Student: The target is a bacterial thioesterase domain-containing protein.

Target sequence: MNPLKMTGLEIMQAFAQGHFPEPGIAKTMPMKPVEVEQGRIVFSAIADERHTNPLGGVHGGFAATILDSVTGCATHTVLAAGESYGTTDLNIKMCRPIPFNTPLIAEGKVINVGRNLVISEGYIRDEDGKLYAHATATNMIIRCSA

Starting minibinder: SERIEQLKAFIEYFEAQIRLVEQALKKLPDGDEEEREVIESVLEEHKGERLYMAEQLAEEEEAEREAQ

The two are predicted to dock like this:
Amino acid sequence: MNPLKMTGLEIMQAFAQGHFPEPGIAKTMPMKPVEVEQGRIVFSAIADERHTNPLGGVHGGFAATILDSVTGCATHTVLAAGESYGTTDLNIKMCRPIPFNTPLIAEGKVINVGRNLVISEGYIRDEDGKLYAHATATNMIIRCSA
Amino acid sequence: SERIEQLKAFIEYFEAQIRLVEQALKKLPDGDEEEREVIESVLEEHKGERLYMAEQLAEEEEAEREAQ
Repeated sequence: MNPLKMTGLEIMQAFAQGHFPEPGIAKTMPMKPVEVEQGRIVFSAIADERHTNPLGGVHGGFAATILDSVTGCATHTVLAAGESYGTTDLNIKMCRPIPFNTPLIAEGKVINVGRNLVISEGYIRDEDGKLYAHATATNMIIRCSA
Repeated sequence: SERIEQLKAFIEYFEAQIRLVEQALKKLPDGDEEEREVIESVLEEHKGERLYMAEQLAEEEEAEREAQ
């Protein structure tokens, strides 16, 4: 596999299939891609004791990290080979406290692809469909144009 | 090994992405401070990922030597 010649969709598909090394954040945040499509990605995630806030619940930063990942990765799936991106805005609503040791499903979806910006949203749910958090994100496309 | 070759490929990938982002910074017009800050952040992220992959490669190469 040569990632230099792969589209963003191909790269994300290869990650979901286990063909590429995991990024460093995966060591501390148990999350991984399980479904990949153009403009859409699904992660599995689960919070454990490492994610405890000072009051004993799951830290909001866990939800924020997952939502940043699924919105960013959904953006990546619509990029051409050699394009990069950066997050300029991430807005999160915490809807319910995330429980420990509970399988979560996080979905990122592209809403709009402009010339220089991608708008996406993300959701964190459990297996019963209960909503825990929502985000919107803006990502800037970075190109070295010809 | 396959994992070692994938790590080497991703180090090369991030090195190319770093060059791409550096070129984007050079071409950025004056007065685009918010855009410059985003691009600089992406540059640092790519450098961080390259370093992480290099550390993983060193660990994998050591593990292979010890298994021989």

Tutor: Every structure and outcome here reflects a model's prediction, not an experiment.

Student: The first candidate makes the binder edit Met53→Tyr. Met53, on helix 2, rests against target Pro21.

Tutor: It is predicted to bind better and becomes the template, our best design so far. Tyr53 keeps that contact and hydrogen-bonds to Pro21's backbone, probably helped by combining a flat ring with a hydroxyl.

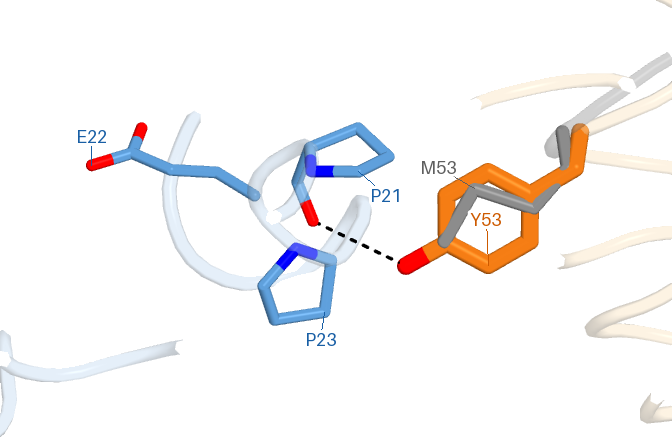
Met53→Tyr beside target Pro21, Glu22 and Pro23, with the old side chain gray, the new one orange and target residues blue. Only one of the repeated predictions is pictured each time, with dashes for its possible hydrogen bonds; a bond that most other predictions lack is treated as absent in the text.

Student: What about Phe10→Met, Ala24→Arg and Lys27→Glu, on helix 1? Phe10 meets target Pro3, Phe15, Phe20 and Pro21; Ala24 grazes target Ile142 and Arg143, and Lys27 grazes Ser145 and Ala146.

Tutor: This outperforms the template in silico and replaces it. Met10 keeps the same nonpolar partners, Arg24 lies against target Ile142, and Glu27 touches target Cys144 and hydrogen-bonds to Ser145. A firmer hold on the target's tail may explain the shared gain.

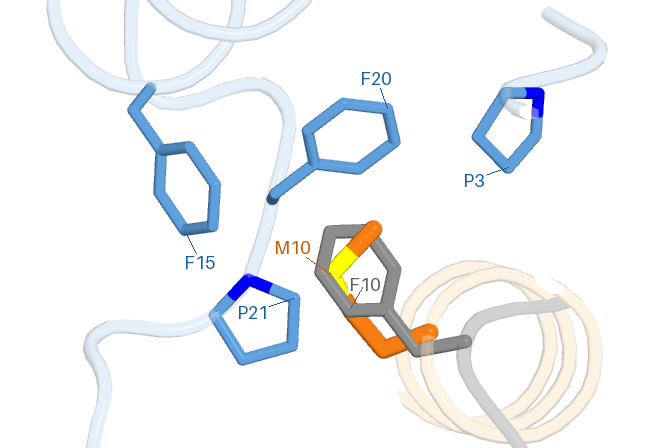
Phe10→Met among target Pro3, Phe15, Phe20 and Pro21.

Student: And Tyr13→Glu with Leu20→Glu? Tyr13 touches target Pro3 and Ile11 and hydrogen-bonds to His76; Leu20 covers target Gly82, Glu83, Ser84 and Cys144.

Tutor: Predicted binding is far worse, with no reliable placement of the binder. Burying carboxylates where hydrophobic side chains sat is probably costly.

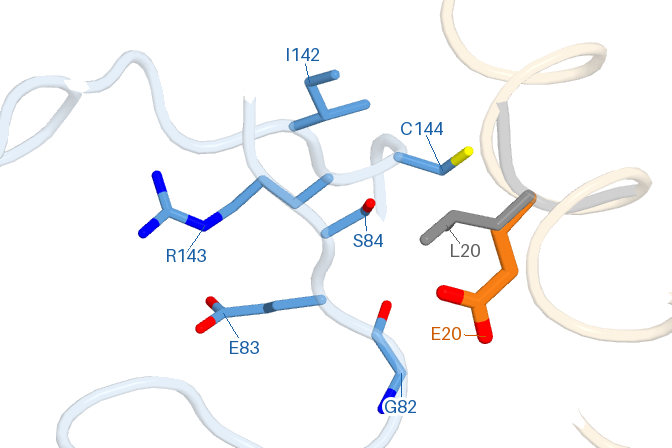
Leu20→Glu overlaid on the template's pose, near target Glu83, Ile142 and Cys144.

Student: Gln23 leans on target Cys144. How does Gln23→Met fare?

Tutor: It is predicted to be harmless, but no improvement, so Gln23 stays. Met23 touches the same cysteine, suggesting that extra hydrophobicity adds little here.

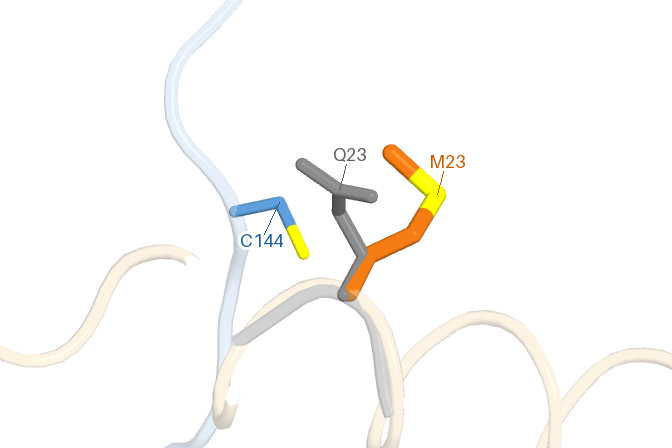
Gln23→Met beside target Cys144.

Student: Take Arg24→Gln, Val38→Ile and Tyr52→Leu. Arg24 contacts target Ile142; Val38 sits on target Gly86, Thr88 and Met140; Tyr52 spans target Pro23, Gly24 and Lys27.

Tutor: The candidate underperforms badly in silico, and its pose is uncertain. Isoleucine might crowd the target's strands, or leucine might cover too little, but the edits cannot be separated.

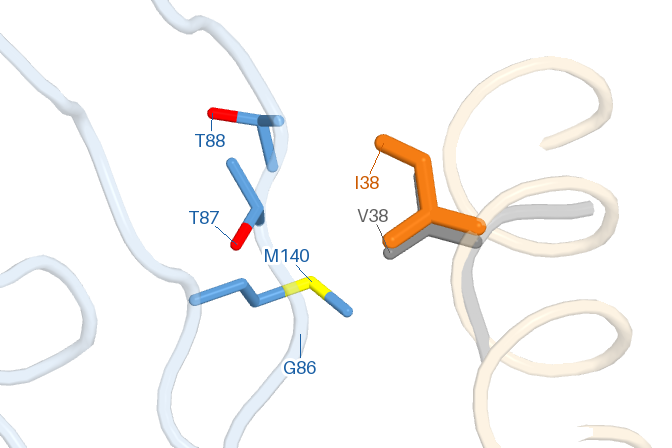
Val38→Ile near target Gly86, Thr87, Thr88 and Met140.

Student: Suppose we pair Val42→Ser with Tyr52→Met. Val42 touches target Ile142, and Tyr52 still spans the target's Pro23 patch.

Tutor: The pair is predicted to be harmful. Ser42 trades Ile142 for a hydrogen bond to the backbone of target Tyr85, while Met52 retains only Gly24. Losing the ring's broad coverage may outweigh that bond.

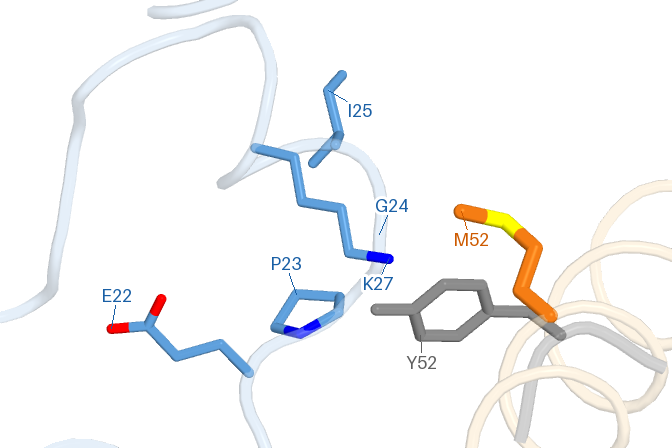
Tyr52→Met near target Pro23, Gly24 and Lys27.

Student: Next come Gln17→Met and Val21→Ala. Gln17 hydrogen-bonds to target Ser84, and Val21 skims target Ser84 and Ile142.

Tutor: These are predicted to be helpful and enter the template. Met17 rests on target Gly82, and Ala21 makes no lasting contact. Binder Leu20 gains target Ile142 and Arg143, though Tyr13 loses its bond to target His76. Perhaps the smaller alanine lets the helix settle more snugly.

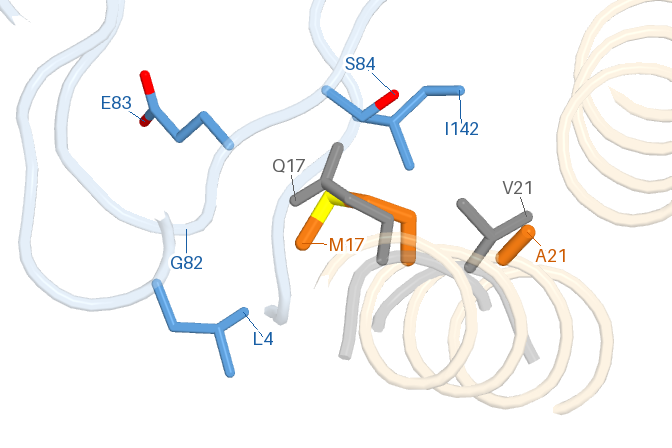
Gln17→Met and Val21→Ala near target Gly82, Ser84 and Ile142.

Student: How about Gln6→Glu, Ala9→Gly and Tyr53→Trp? Gln6 bonds to target His19's backbone and touches Pro21; Ala9 brushes target Met1 and Pro3; Tyr53 bonds to target Pro21's backbone and touches Glu22.

Tutor: That is predicted to bind much worse. Trp53 reaches target Pro23, but both backbone hydrogen bonds vanish, and binder Tyr52 loses target Pro23 and Lys27. Glutamate lacks glutamine's donor group, and Gly9, out of contact, may also loosen the helix.

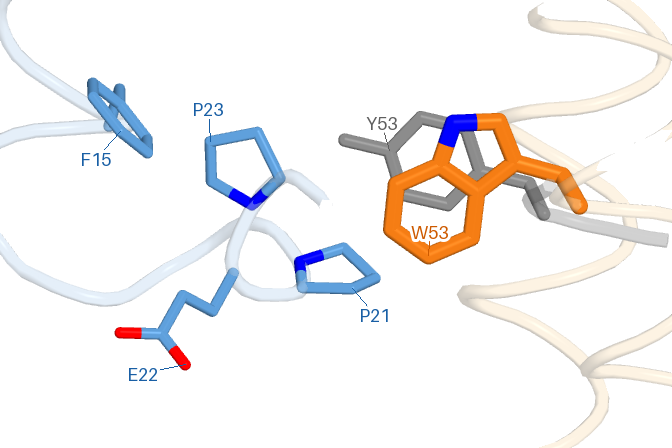
Tyr53→Trp beside target Phe15, Pro21, Glu22 and Pro23.

Student: Consider Leu7→Tyr, Tyr13→Ile and Val42→Ile. Leu7 touches target Pro21, Tyr13 meets target Pro3, Leu4 and Ile11, and Val42 contacts target Ile142.

Tutor: In silico, it falls far below the template. Tyr7 keeps Pro21 and Ile42 adds target Gly86 and Met140, but Ile13 holds only Pro3. Isoleucine may be too short at 13 or too bulky at 42.

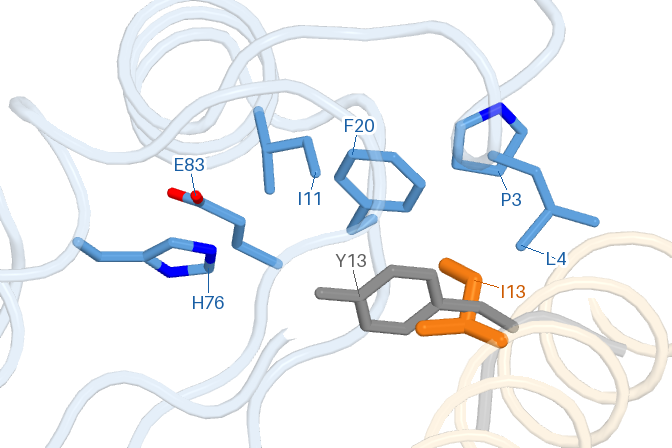
Tyr13→Ile near target Pro3, Leu4 and Ile11.

Student: What of Met17→Ile, Leu20→Val and Glu35→Ala? Met17 touches target Gly82, Leu20 covers target Ile142, Arg143 and Cys144, and Glu35 lies against target Met140.

Tutor: The prediction is for worse binding. Ile17 shifts to target Ser84, Val20 loses Ile142, and Ala35 leaves Met140. Isoleucine and valine branch near the backbone, so they may suit this helix less well and lack the reach.

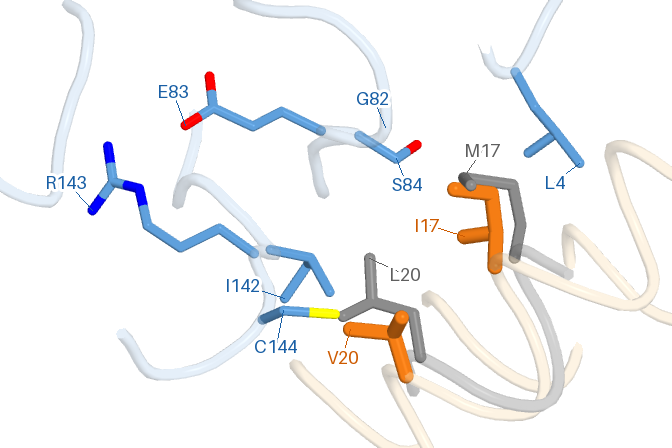
Leu20→Val and Met17→Ile near target Gly82, Ser84, Ile142 and Cys144.

Student: And Gln23→Arg with Tyr52→Arg? Gln23 now only grazes target Cys144, while Tyr52 covers target Pro23, Gly24 and Lys27.

Tutor: Together they are predicted to be very harmful. Arg23 contacts Cys144, but Arg52 keeps only Pro23, and binder Tyr53 loses its backbone bond. A positive charge near target Lys27 is plausibly a poor substitute for the ring.

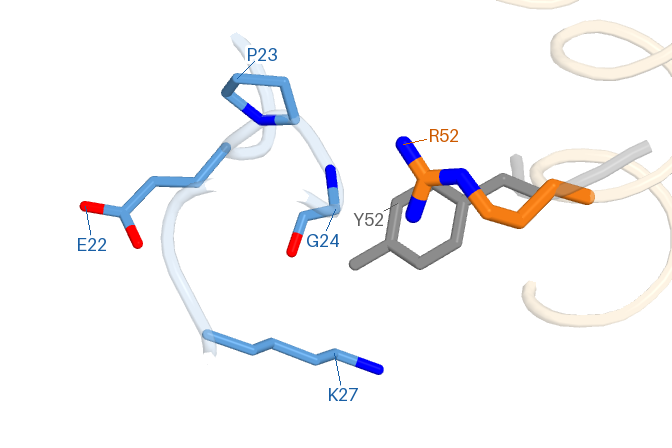
Tyr52→Arg near target Glu22, Pro23, Gly24 and Lys27.

Student: Now Met10→Arg, Leu20→Ala and Gln23→Val. Met10 meets target Pro3, Phe20 and Pro21; Leu20 covers target Ile142 through Cys144, which Gln23 grazes.

Tutor: This combination heavily underperforms in silico. Arg10 swaps Pro3 for target Phe15, Ala20 retains only Cys144, and Val23 brushes target Ser145. Charge in a greasy patch and lost coverage at 20 are both likely costs.

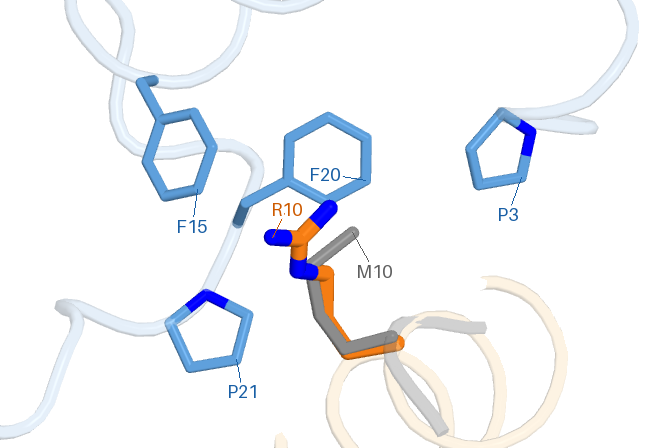
Met10→Arg among target Pro3, Phe15, Phe20 and Pro21.

Student: What happens with Gln23→His and Ile39→Lys? Gln23 skims target Cys144, and Ile39 presses against target Met140.

Tutor: It is predicted to bind far worse, and no trustworthy pose emerges. I suspect lysine's charge against the nonpolar methionine, though histidine may contribute.

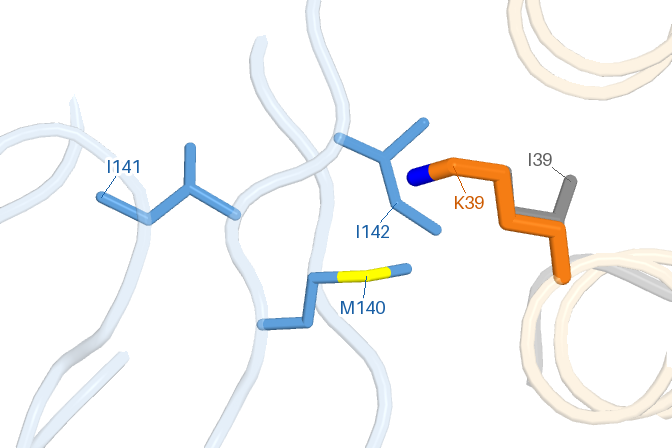
Ile39→Lys overlaid on the template's pose, near target Met140, Ile141 and Ile142.

Student: Take Leu7→Trp, Leu20→Gln and Tyr53→His. Leu7 touches target Pro21, Leu20 covers target Ile142 through Cys144, and Tyr53 bonds to target Pro21's backbone.

Tutor: The set is predicted to be strongly harmful. Trp7 keeps Pro21, but His53 hardly reaches it. Gln20 hydrogen-bonds to target Ser84 and Gly82's backbone while losing Ile142 and Arg143. The new bonds apparently cannot repay the losses.

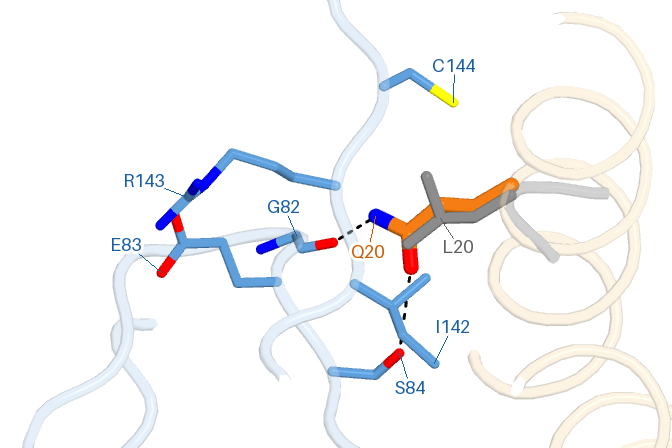
Leu20→Gln near target Gly82, Ser84, Ile142 and Cys144.

Student: How do Glu35→Ala, Val42→Ala and Glu59→Ala fare? Glu35 contacts target Met140, Val42 contacts target Ile142, and Glu59 has no regular partner.

Tutor: They outperform the template in silico and are carried forward. Ala35 only brushes Met140, Ala42 brushes target Tyr85, Gly86 and Ile142, and Ala59 stays clear. The contacts don't explain the gain; alanine's preference for helices might.

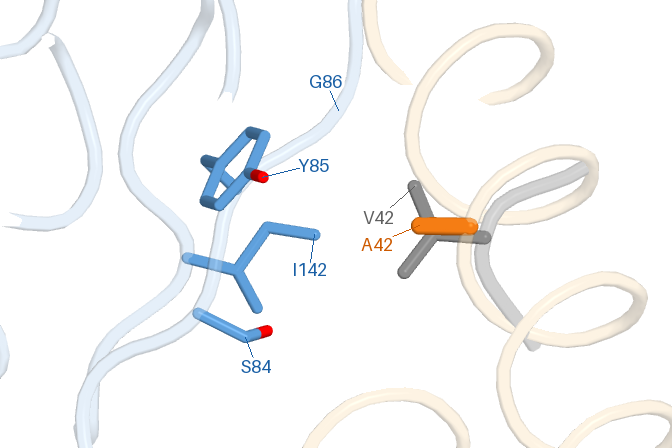
Val42→Ala near target Ser84, Tyr85, Gly86 and Ile142.

Student: And Leu7→Tyr, Ser41→Gly and Ala63→Lys? Only Leu7 has a steady partner, target Pro21.

Tutor: Predicted binding is about the same, so the template stands. Tyr7 keeps Pro21, and the other two remain out of contact. This suggests Tyr7 was not the main problem when combined with Ile13 and Ile42.

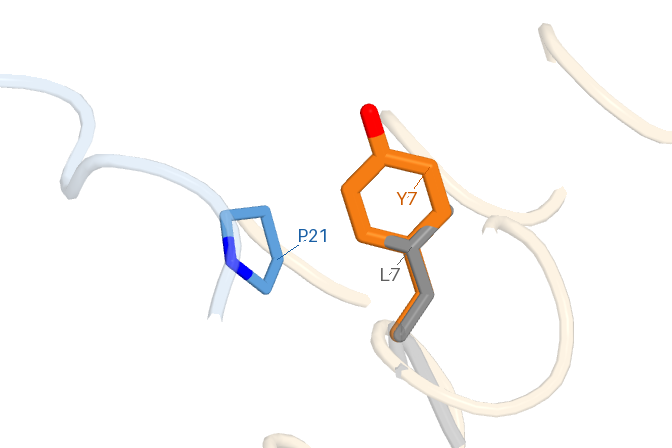
Leu7→Tyr beside target Pro21.

Student: Which design is best overall?

Tutor: The template that gained Ala35, Ala42 and Ala59. It also carries Met10, Met17, Ala21, Arg24, Glu27 and Tyr53, and is predicted to bind far better than the start, with a confidently modelled interface.

Final sequence: SERIEQLKAMIEYFEAMIRLAEQRLKELPDGDEEAREVIESALEEHKGERLYYAEQLAAEEEAEREAQ

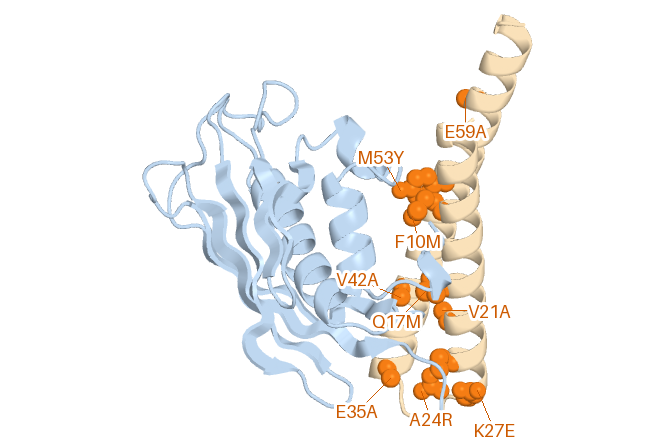
The final complex, with the target pale blue, the binder pale orange and side chains that differ from the start as orange spheres.

Student: So what does this target want from a binder?

Tutor: The predictions favor hydrophobic coverage with well-placed hydrogen bonds. On helix 1, that means Met10 against target Phe15 and Phe20, aromatic Tyr13 over target Pro3, Leu4 and Ile11, Met17 at target Gly82, and Leu20 across target Ile142 through Cys144. Polar Gln6, Arg24 and Glu27 bond to target His19, Arg143 and Ser145, respectively.

On helix 2, they favor nonpolar Val38 and Ile39 on target Met140, His46 bonding to target Ser84, Tyr52 across target Pro23, Gly24 and Lys27, and Tyr53 bonding to target Pro21's backbone. Alanine is enough at binder positions 21, 35 and 42.

They disfavor charge at binder positions 10, 13, 20, 39 and 52, shrinking Leu20, and replacing the tyrosines at 13, 52 or 53. Most of that evidence comes from combined edits, so individual blame remains an inference.